Researcher: The target is an SCP2 domain-containing protein from Thermoprotei.

Target sequence: MSTFIFPSPEWAKKFCEALNNSKEYGEAGRVWVWPILFITTDLPENLRNLYPSDKPGFILDLYNGECRESRFFEDSSKADAPFVIIARFRDWVDVIQGRESPLSAFLKRKLVLVKGDMSAILRYVNAAIEMVKTAQSVGGV

Starting minibinder: SPLTEEERQAAMNSAATTIEIADQVEEELKEMKEEAGEEEAEEIEERLELLREAVRFQERKLRELEAQ

Backbone model:
Amino acid sequence: MSTFIFPSPEWAKKFCEALNNSKEYGEAGRVWVWPILFITTDLPENLRNLYPSDKPGFILDLYNGECRESRFFEDSSKADAPFVIIARFRDWVDVIQGRESPLSAFLKRKLVLVKGDMSAILRYVNAAIEMVKTAQSVGGV
Amino acid sequence: SPLTEEERQAAMNSAATTIEIADQVEEELKEMKEEAGEEEAEEIEERLELLREAVRFQERKLRELEAQ
Repeated sequence: MSTFIFPSPEWAKKFCEALNNSKEYGEAGRVWVWPILFITTDLPENLRNLYPSDKPGFILDLYNGECRESRFFEDSSKADAPFVIIARFRDWVDVIQGRESPLSAFLKRKLVLVKGDMSAILRYVNAAIEMVKTAQSVGGV
Repeated sequence: SPLTEEERQAAMNSAATTIEIADQVEEELKEMKEEAGEEEAEEIEERLELLREAVRFQERKLRELEAQ
């Protein structure tokens, strides 16, 4: 199994580590202190056998510009966080690869906030932009 | 803790870029609203209001950074 393919435990761990090495995220994420659960649905066939639930997810423990932990769930129904974002695999890939800004994706409901406050997400948008740039550096998309 | 000049400039550039992106998204949402039915148009207008609030927040942040 590829250790860096999105989504996977290894990808989530690398993403968390990359956020900690990003000076830009360290500054932009300073005001954010809540974990976020990221859920992926509608996986392509090559990943569907790996995740029969078709809803794997990972939690990043984001705190004051740091990522303190990543936790991966093959079935996100067993996970919870104060902020929860769901998107289809292809919509996550479009955001990560820079074809769609995270601001646009939220406002067009390609990224769907199912738990948490949208106003807080939109104020956090500069940090989200830096997170996307960091995710691009991880690869595996 | 206080920002270095380099960090301040980077934050200002990020806020300005976000405002530019927001202008583009606003036009896209307005086009979607024009094509939408009544219920969808109301939901899009709520999202436009959230976008405008986010822009005002970025504009305030930019002004505060410029004053430092």

Modeller: All structures and binding effects here come from computation, not measurement.

Researcher: In what direction, if any, would the binder replacements V25A, E28W, L29F and L50R move binding?

Modeller: Far downward, the prediction says, with no reliable pose. In the starting design, V25 rests on target S104 and L107, L29 also meets L107, and E28 forms a salt bridge with target K108. L50 only grazes the target. Alanine offers less surface and tryptophan cannot pair with a charge, but four simultaneous changes leave the cause open.

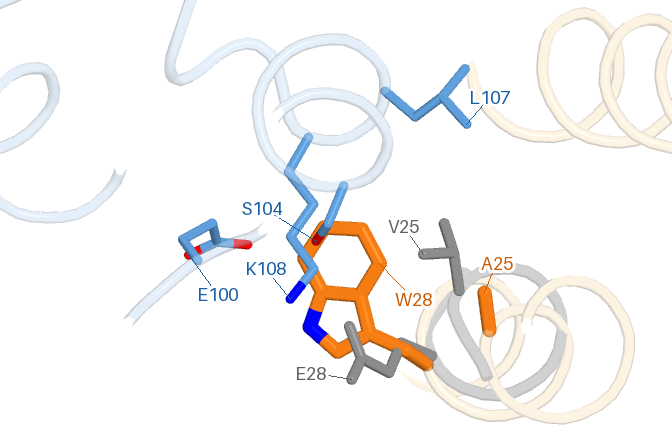
E28W and V25A, laid onto the earlier pose near target S104, L107 and K108, with old side chains gray, new ones orange and target residues blue. In every panel, a dashed line is a polar contact in that particular model; the discussion ignores those that don't recur across predictions.

Researcher: Does A15V enhance binding?

Modeller: Yes, predicted binding improves, and this becomes the parent sequence, on which the next candidate is built. Alanine and valine alike only brush target N126, on helix 1 of the binder. Binder S14 gains hydrogen bonds to N126, while binder Q58 loses one. The extra bulk may shift how the helix sits, though valine's own contacts do not explain the gain.

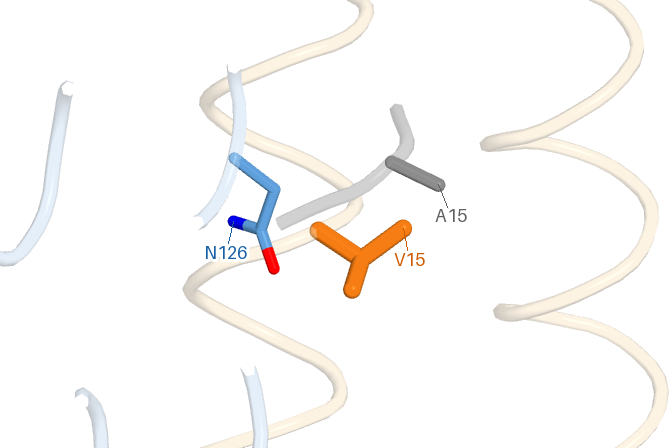
A15V beside target N126.

Researcher: Is it correct to say that T17R, E27A, A54I and F57L together outperform the parent sequence?

Modeller: Correct, in the prediction, and all four carry forward. T17 has no lasting contact, whereas arginine reaches target I129 and K133 and forms a salt bridge with E130, despite K133's like charge. On helix 2, isoleucine adds target V125 to alanine's contact with L122, and position 57 moves from target R123 to L122. Binder position 27 stays off the interface. Charge pairing and fuller hydrophobic packing could both help, but this candidate cannot separate them.

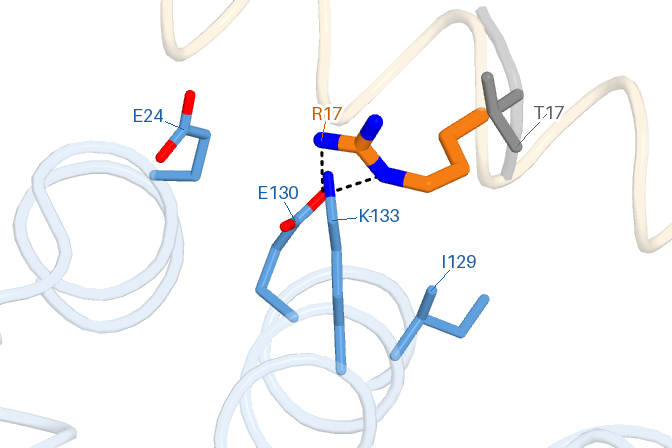
T17R with target E24, I129, E130 and K133.

Researcher: Which way would A11G, L50P, L57I and K61S move binding?

Modeller: Sharply down in the model, which finds no dependable pose. In the parent sequence, A11 lies against target E27, L50 against L107 and L122, and L57 against L122, while K61 skims N126. Proline disrupts helices and glycine loosens them, so structural damage is plausible alongside lost packing.

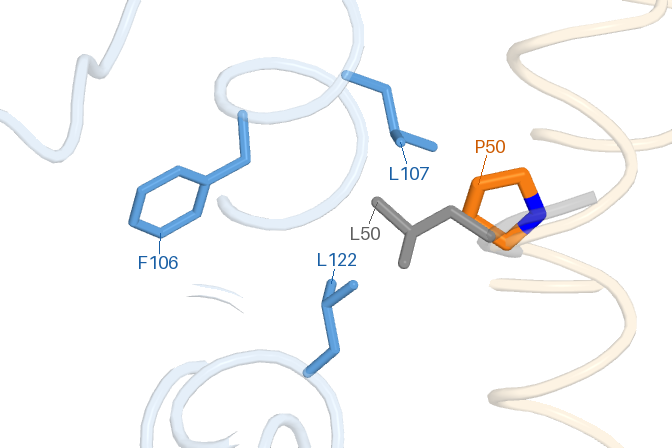
L50P with target F106, L107 and L122.

Researcher: Does L50G alone enhance binding?

Modeller: No, predicted binding falls steeply, again without a credible pose. Leucine spans target L107 and L122, and glycine has no side chain to cover them. Lost hydrophobic cover, a floppier helix 2, or both could be responsible.

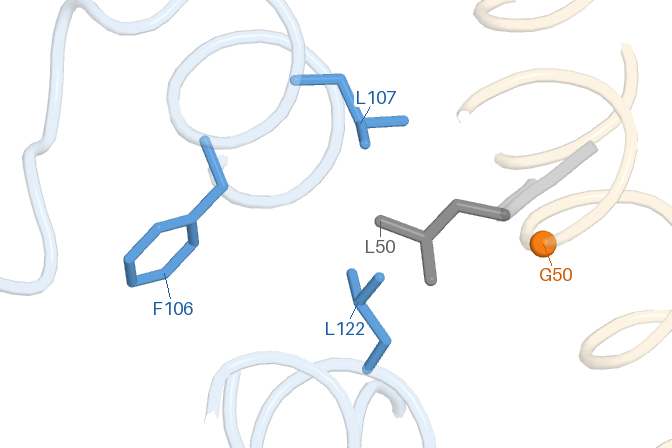
L50G with target F106, L107 and L122.

Researcher: Would a candidate with A10G, V25R, E53I and K61P outperform the parent sequence?

Modeller: It is expected to underperform badly, and its placement is uncertain. In the parent sequence, A10 contacts target K23 and E24, and V25 contacts S104, while E53 and K61 lie at the fringes of L122 and N126. Arginine puts a long, charged group where a compact one fits, and each helix receives a destabilizing residue. Any of these might matter.

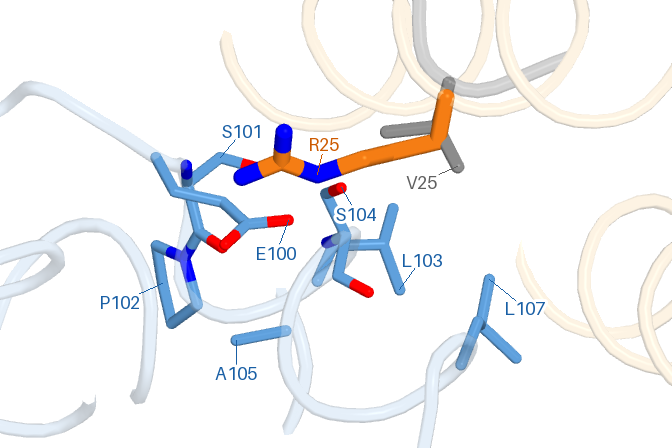
V25R, laid onto the earlier pose near target L103, S104 and L107.

Researcher: In what direction, if any, would E7Q move binding?

Modeller: Predicted binding stays about where it is, so the parent sequence stands. Binder E7 sits near the like charge of target E27, and neutral glutamine just brushes that residue. Binder E6 also loses its packing against target K23. Either the repulsion costs little or its relief is offset.

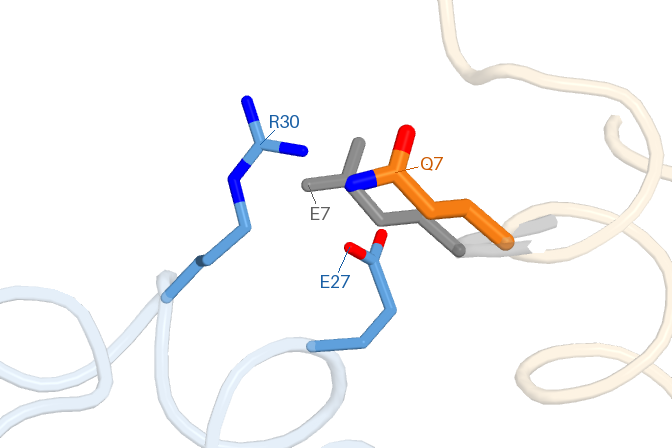
E7Q with target E27 and R30.

Researcher: Does S14H enhance binding?

Modeller: No, it greatly reduces computed binding. Serine, on helix 1, touches target E130 and hydrogen-bonds to it. Histidine keeps the touch but loses the bond. Binder R17 also loses its salt bridge to E130, and binder T18 its packing on target N126. The ring probably crowds a polar cluster that accommodates a small hydroxyl.

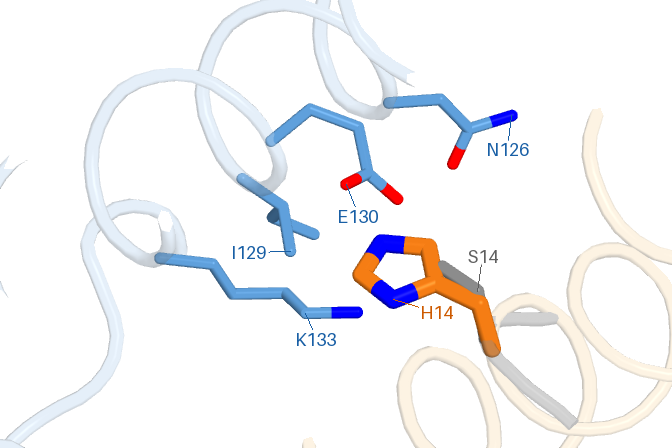
S14H, with the old binder laid onto the new pose, near target N126, I129, E130 and K133.

Researcher: Is it correct that I54V outperforms the parent sequence?

Modeller: Incorrect; it is predicted to bind less well. Isoleucine reaches target L122 and V125, while valine, one carbon smaller, reaches only L122. Binder contacts with target N126 also rearrange. That extra reach appears useful, which suggests A54I contributes to the earlier four-replacement gain.

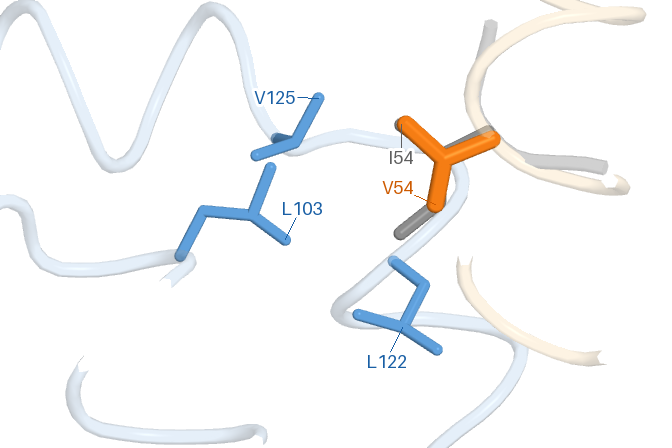
I54V with target L103, L122 and V125.

Researcher: Where would E6Q, E7K, V25Y and Q58L take binding?

Modeller: A long way down, by prediction, with no trustworthy pose. E6Q removes the charge that pairs with target K23, and Q58L removes a polar group resting on N126. Tyrosine may be too large for valine's place against target S104. Lysine at 7 could in principle suit target E27, but its own effect is hidden among the others.

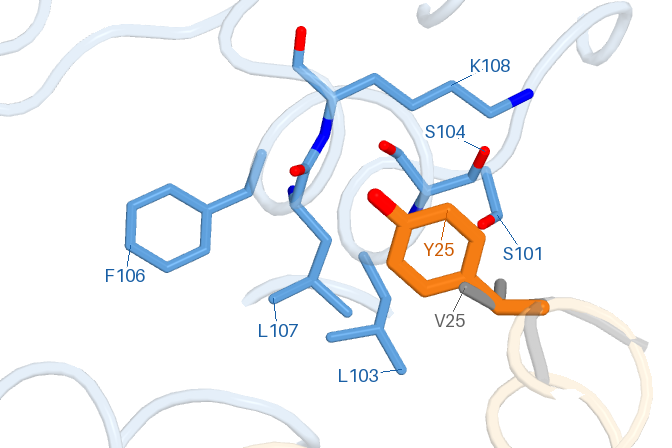
V25Y, laid onto the earlier pose near target L103, S104, L107 and K108.

Researcher: Does combining A11L, R17E, T18A and A22M enhance binding?

Modeller: No, modelled binding is much weaker. Methionine at 22 gains packing on target L103 and L107, but the other three lose ground. Position 11 leaves target E27, and position 18 gives up its packing on N126 and I129. Glutamate at 17 loses arginine's salt bridge with target E130 and only grazes K133. The charge reversal is a reasonable suspect, though not isolated.

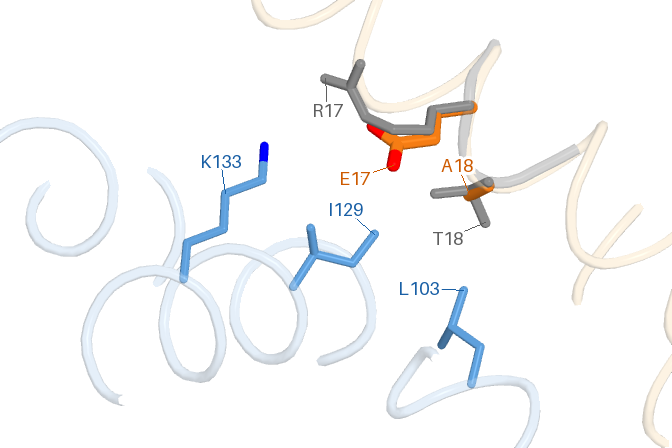
R17E and T18A, with the old binder laid onto the new pose, near target L103, I129 and K133.

Researcher: Does A10D outperform the parent sequence?

Modeller: It does in the prediction, and becomes the new parent sequence. Alanine simply rests against target K23 and E24. Aspartate forms a salt bridge with K23 and lies against target E27, despite their like charges. Farther along helix 1, T18 gains a hydrogen bond to target N126 and V25 regains L107, while a few other contacts lapse. The new charge pair plausibly outweighs the repulsion.

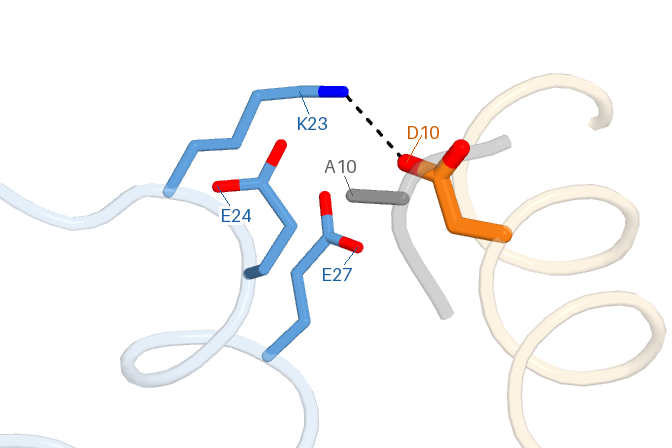
A10D with target K23, E24 and E27.

Researcher: In what direction, if any, would K61Q move binding?

Modeller: Steeply downward, according to the model. In the current parent sequence, K61 on helix 2 hydrogen-bonds to target N126. Glutamine keeps no steady contact, and binder V25 loses target L107. Lysine's reach or charge may hold this end in place, although one hydrogen bond hardly accounts for so large a drop.

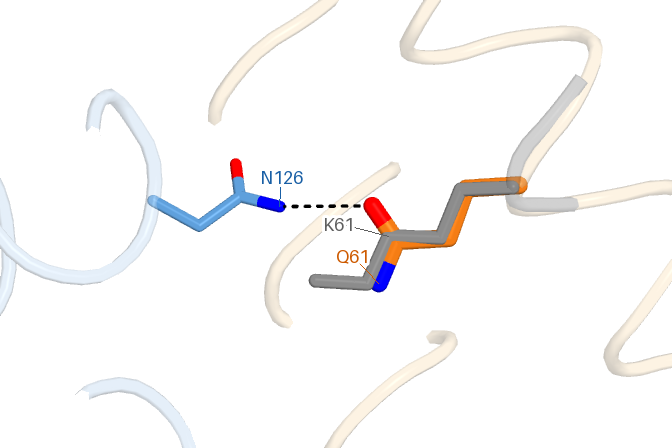
K61Q beside target N126.

Researcher: Does L50K enhance binding?

Modeller: No, expected binding is far poorer. Lysine still lies against target L122 but loses leucine's contact with L107. Some contacts form elsewhere, while the distant salt bridges from binder E7 to target R30 and binder D10 to target K23 disappear. Lysine favors helices, so this points to a need for hydrophobic cover, consistent with the candidates carrying glycine, proline or arginine here.

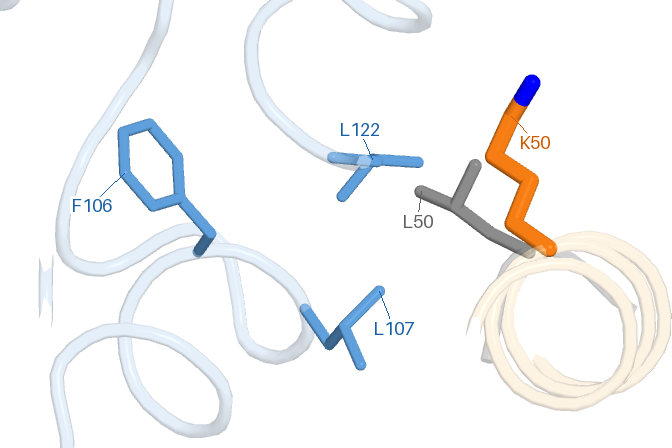
L50K with target F106, L107 and L122.

Researcher: Is it correct that R17E, I21W, M32D and R60Q together outperform the parent sequence?

Modeller: Incorrect; the prediction is much worse and yields no convincing pose. R17E turns a salt bridge with target E130 into potential repulsion. I21 nestles against target L103 and I129, where tryptophan may not fit. M32 only skims target K108, and R60 has no stable contact. The first two look the likelier causes, but that is inference.

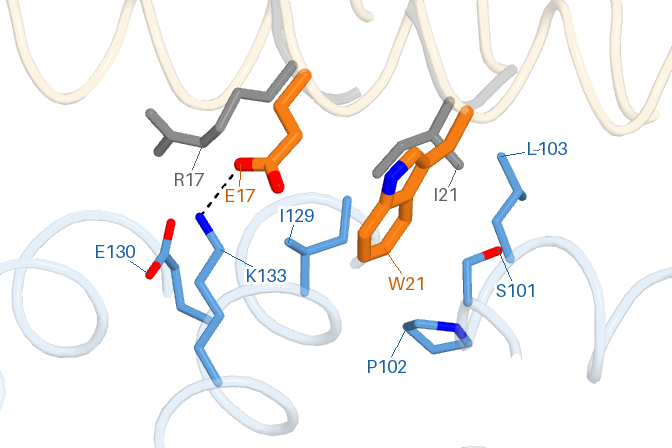
I21W and R17E near target L103, I129, E130 and K133.

Researcher: How would D10Q, T18A, L51V and Q58E shift binding?

Modeller: Strongly downward in the computation, with the pose unresolved. D10Q removes the charge paired with target K23, and T18A removes a hydroxyl bonded to N126. L51V shortens a side chain touching target L107, and Q58E alters another hydrogen-bond partner of N126. Each disturbs an existing contact, so none can be singled out.

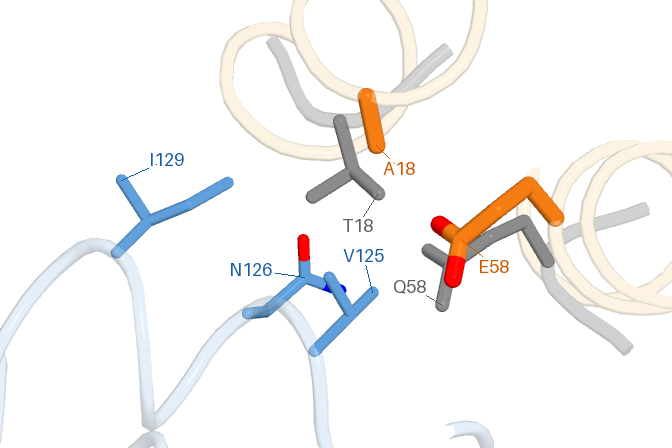
T18A and Q58E with target V125, N126 and I129.

Researcher: Which design is best overall?

Modeller: The A10D candidate, which also carries A15V, T17R, E27A, A54I and F57L. It is predicted to bind far better than the starting design, with a confidently modelled interface.

Final sequence: SPLTEEERQDAMNSVARTIEIADQVEAELKEMKEEAGEEEAEEIEERLELLREIVRLQERKLRELEAQ

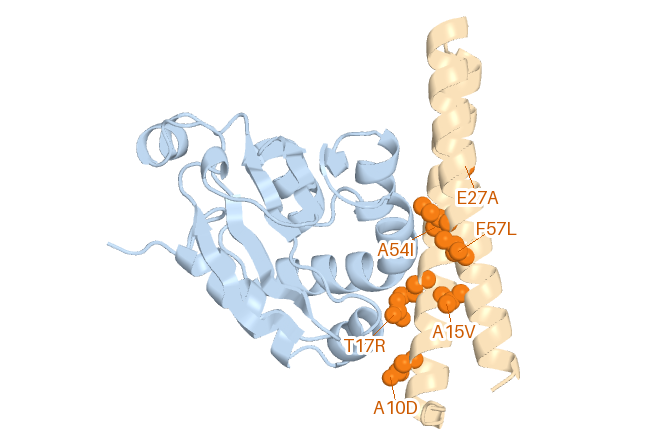
The whole final complex, with the target pale blue, the binder pale orange and side chains that differ from the start as orange spheres.

Researcher: What does this target want from a binder?

Modeller: The predictions favor aliphatic side chains over target L103, L107, L122, V125 and I129. Binder L50 and I54 have the most direct support, joined by I21, V25, L51 and L57. Around them, target N126 takes hydrogen bonds from binder T18, Q58 and K61, with lysine strongly preferred to glutamine at 61. Valine beats alanine at nearby position 15.

They also favor matched charges: binder E6 and D10 for target K23, R17 for target E130, and E28 for target K108. Binder E7 pairs with target R30 in the final model, though neutralizing it in an earlier parent sequence changes little.

They argue against glycine or lysine at 50, a shorter side chain at 54 and histidine in place of S14. Helical prolines, glutamate at 17, alanine at 18 and bulky residues at 21 or 25 also look best avoided, though that evidence comes only from combined replacements.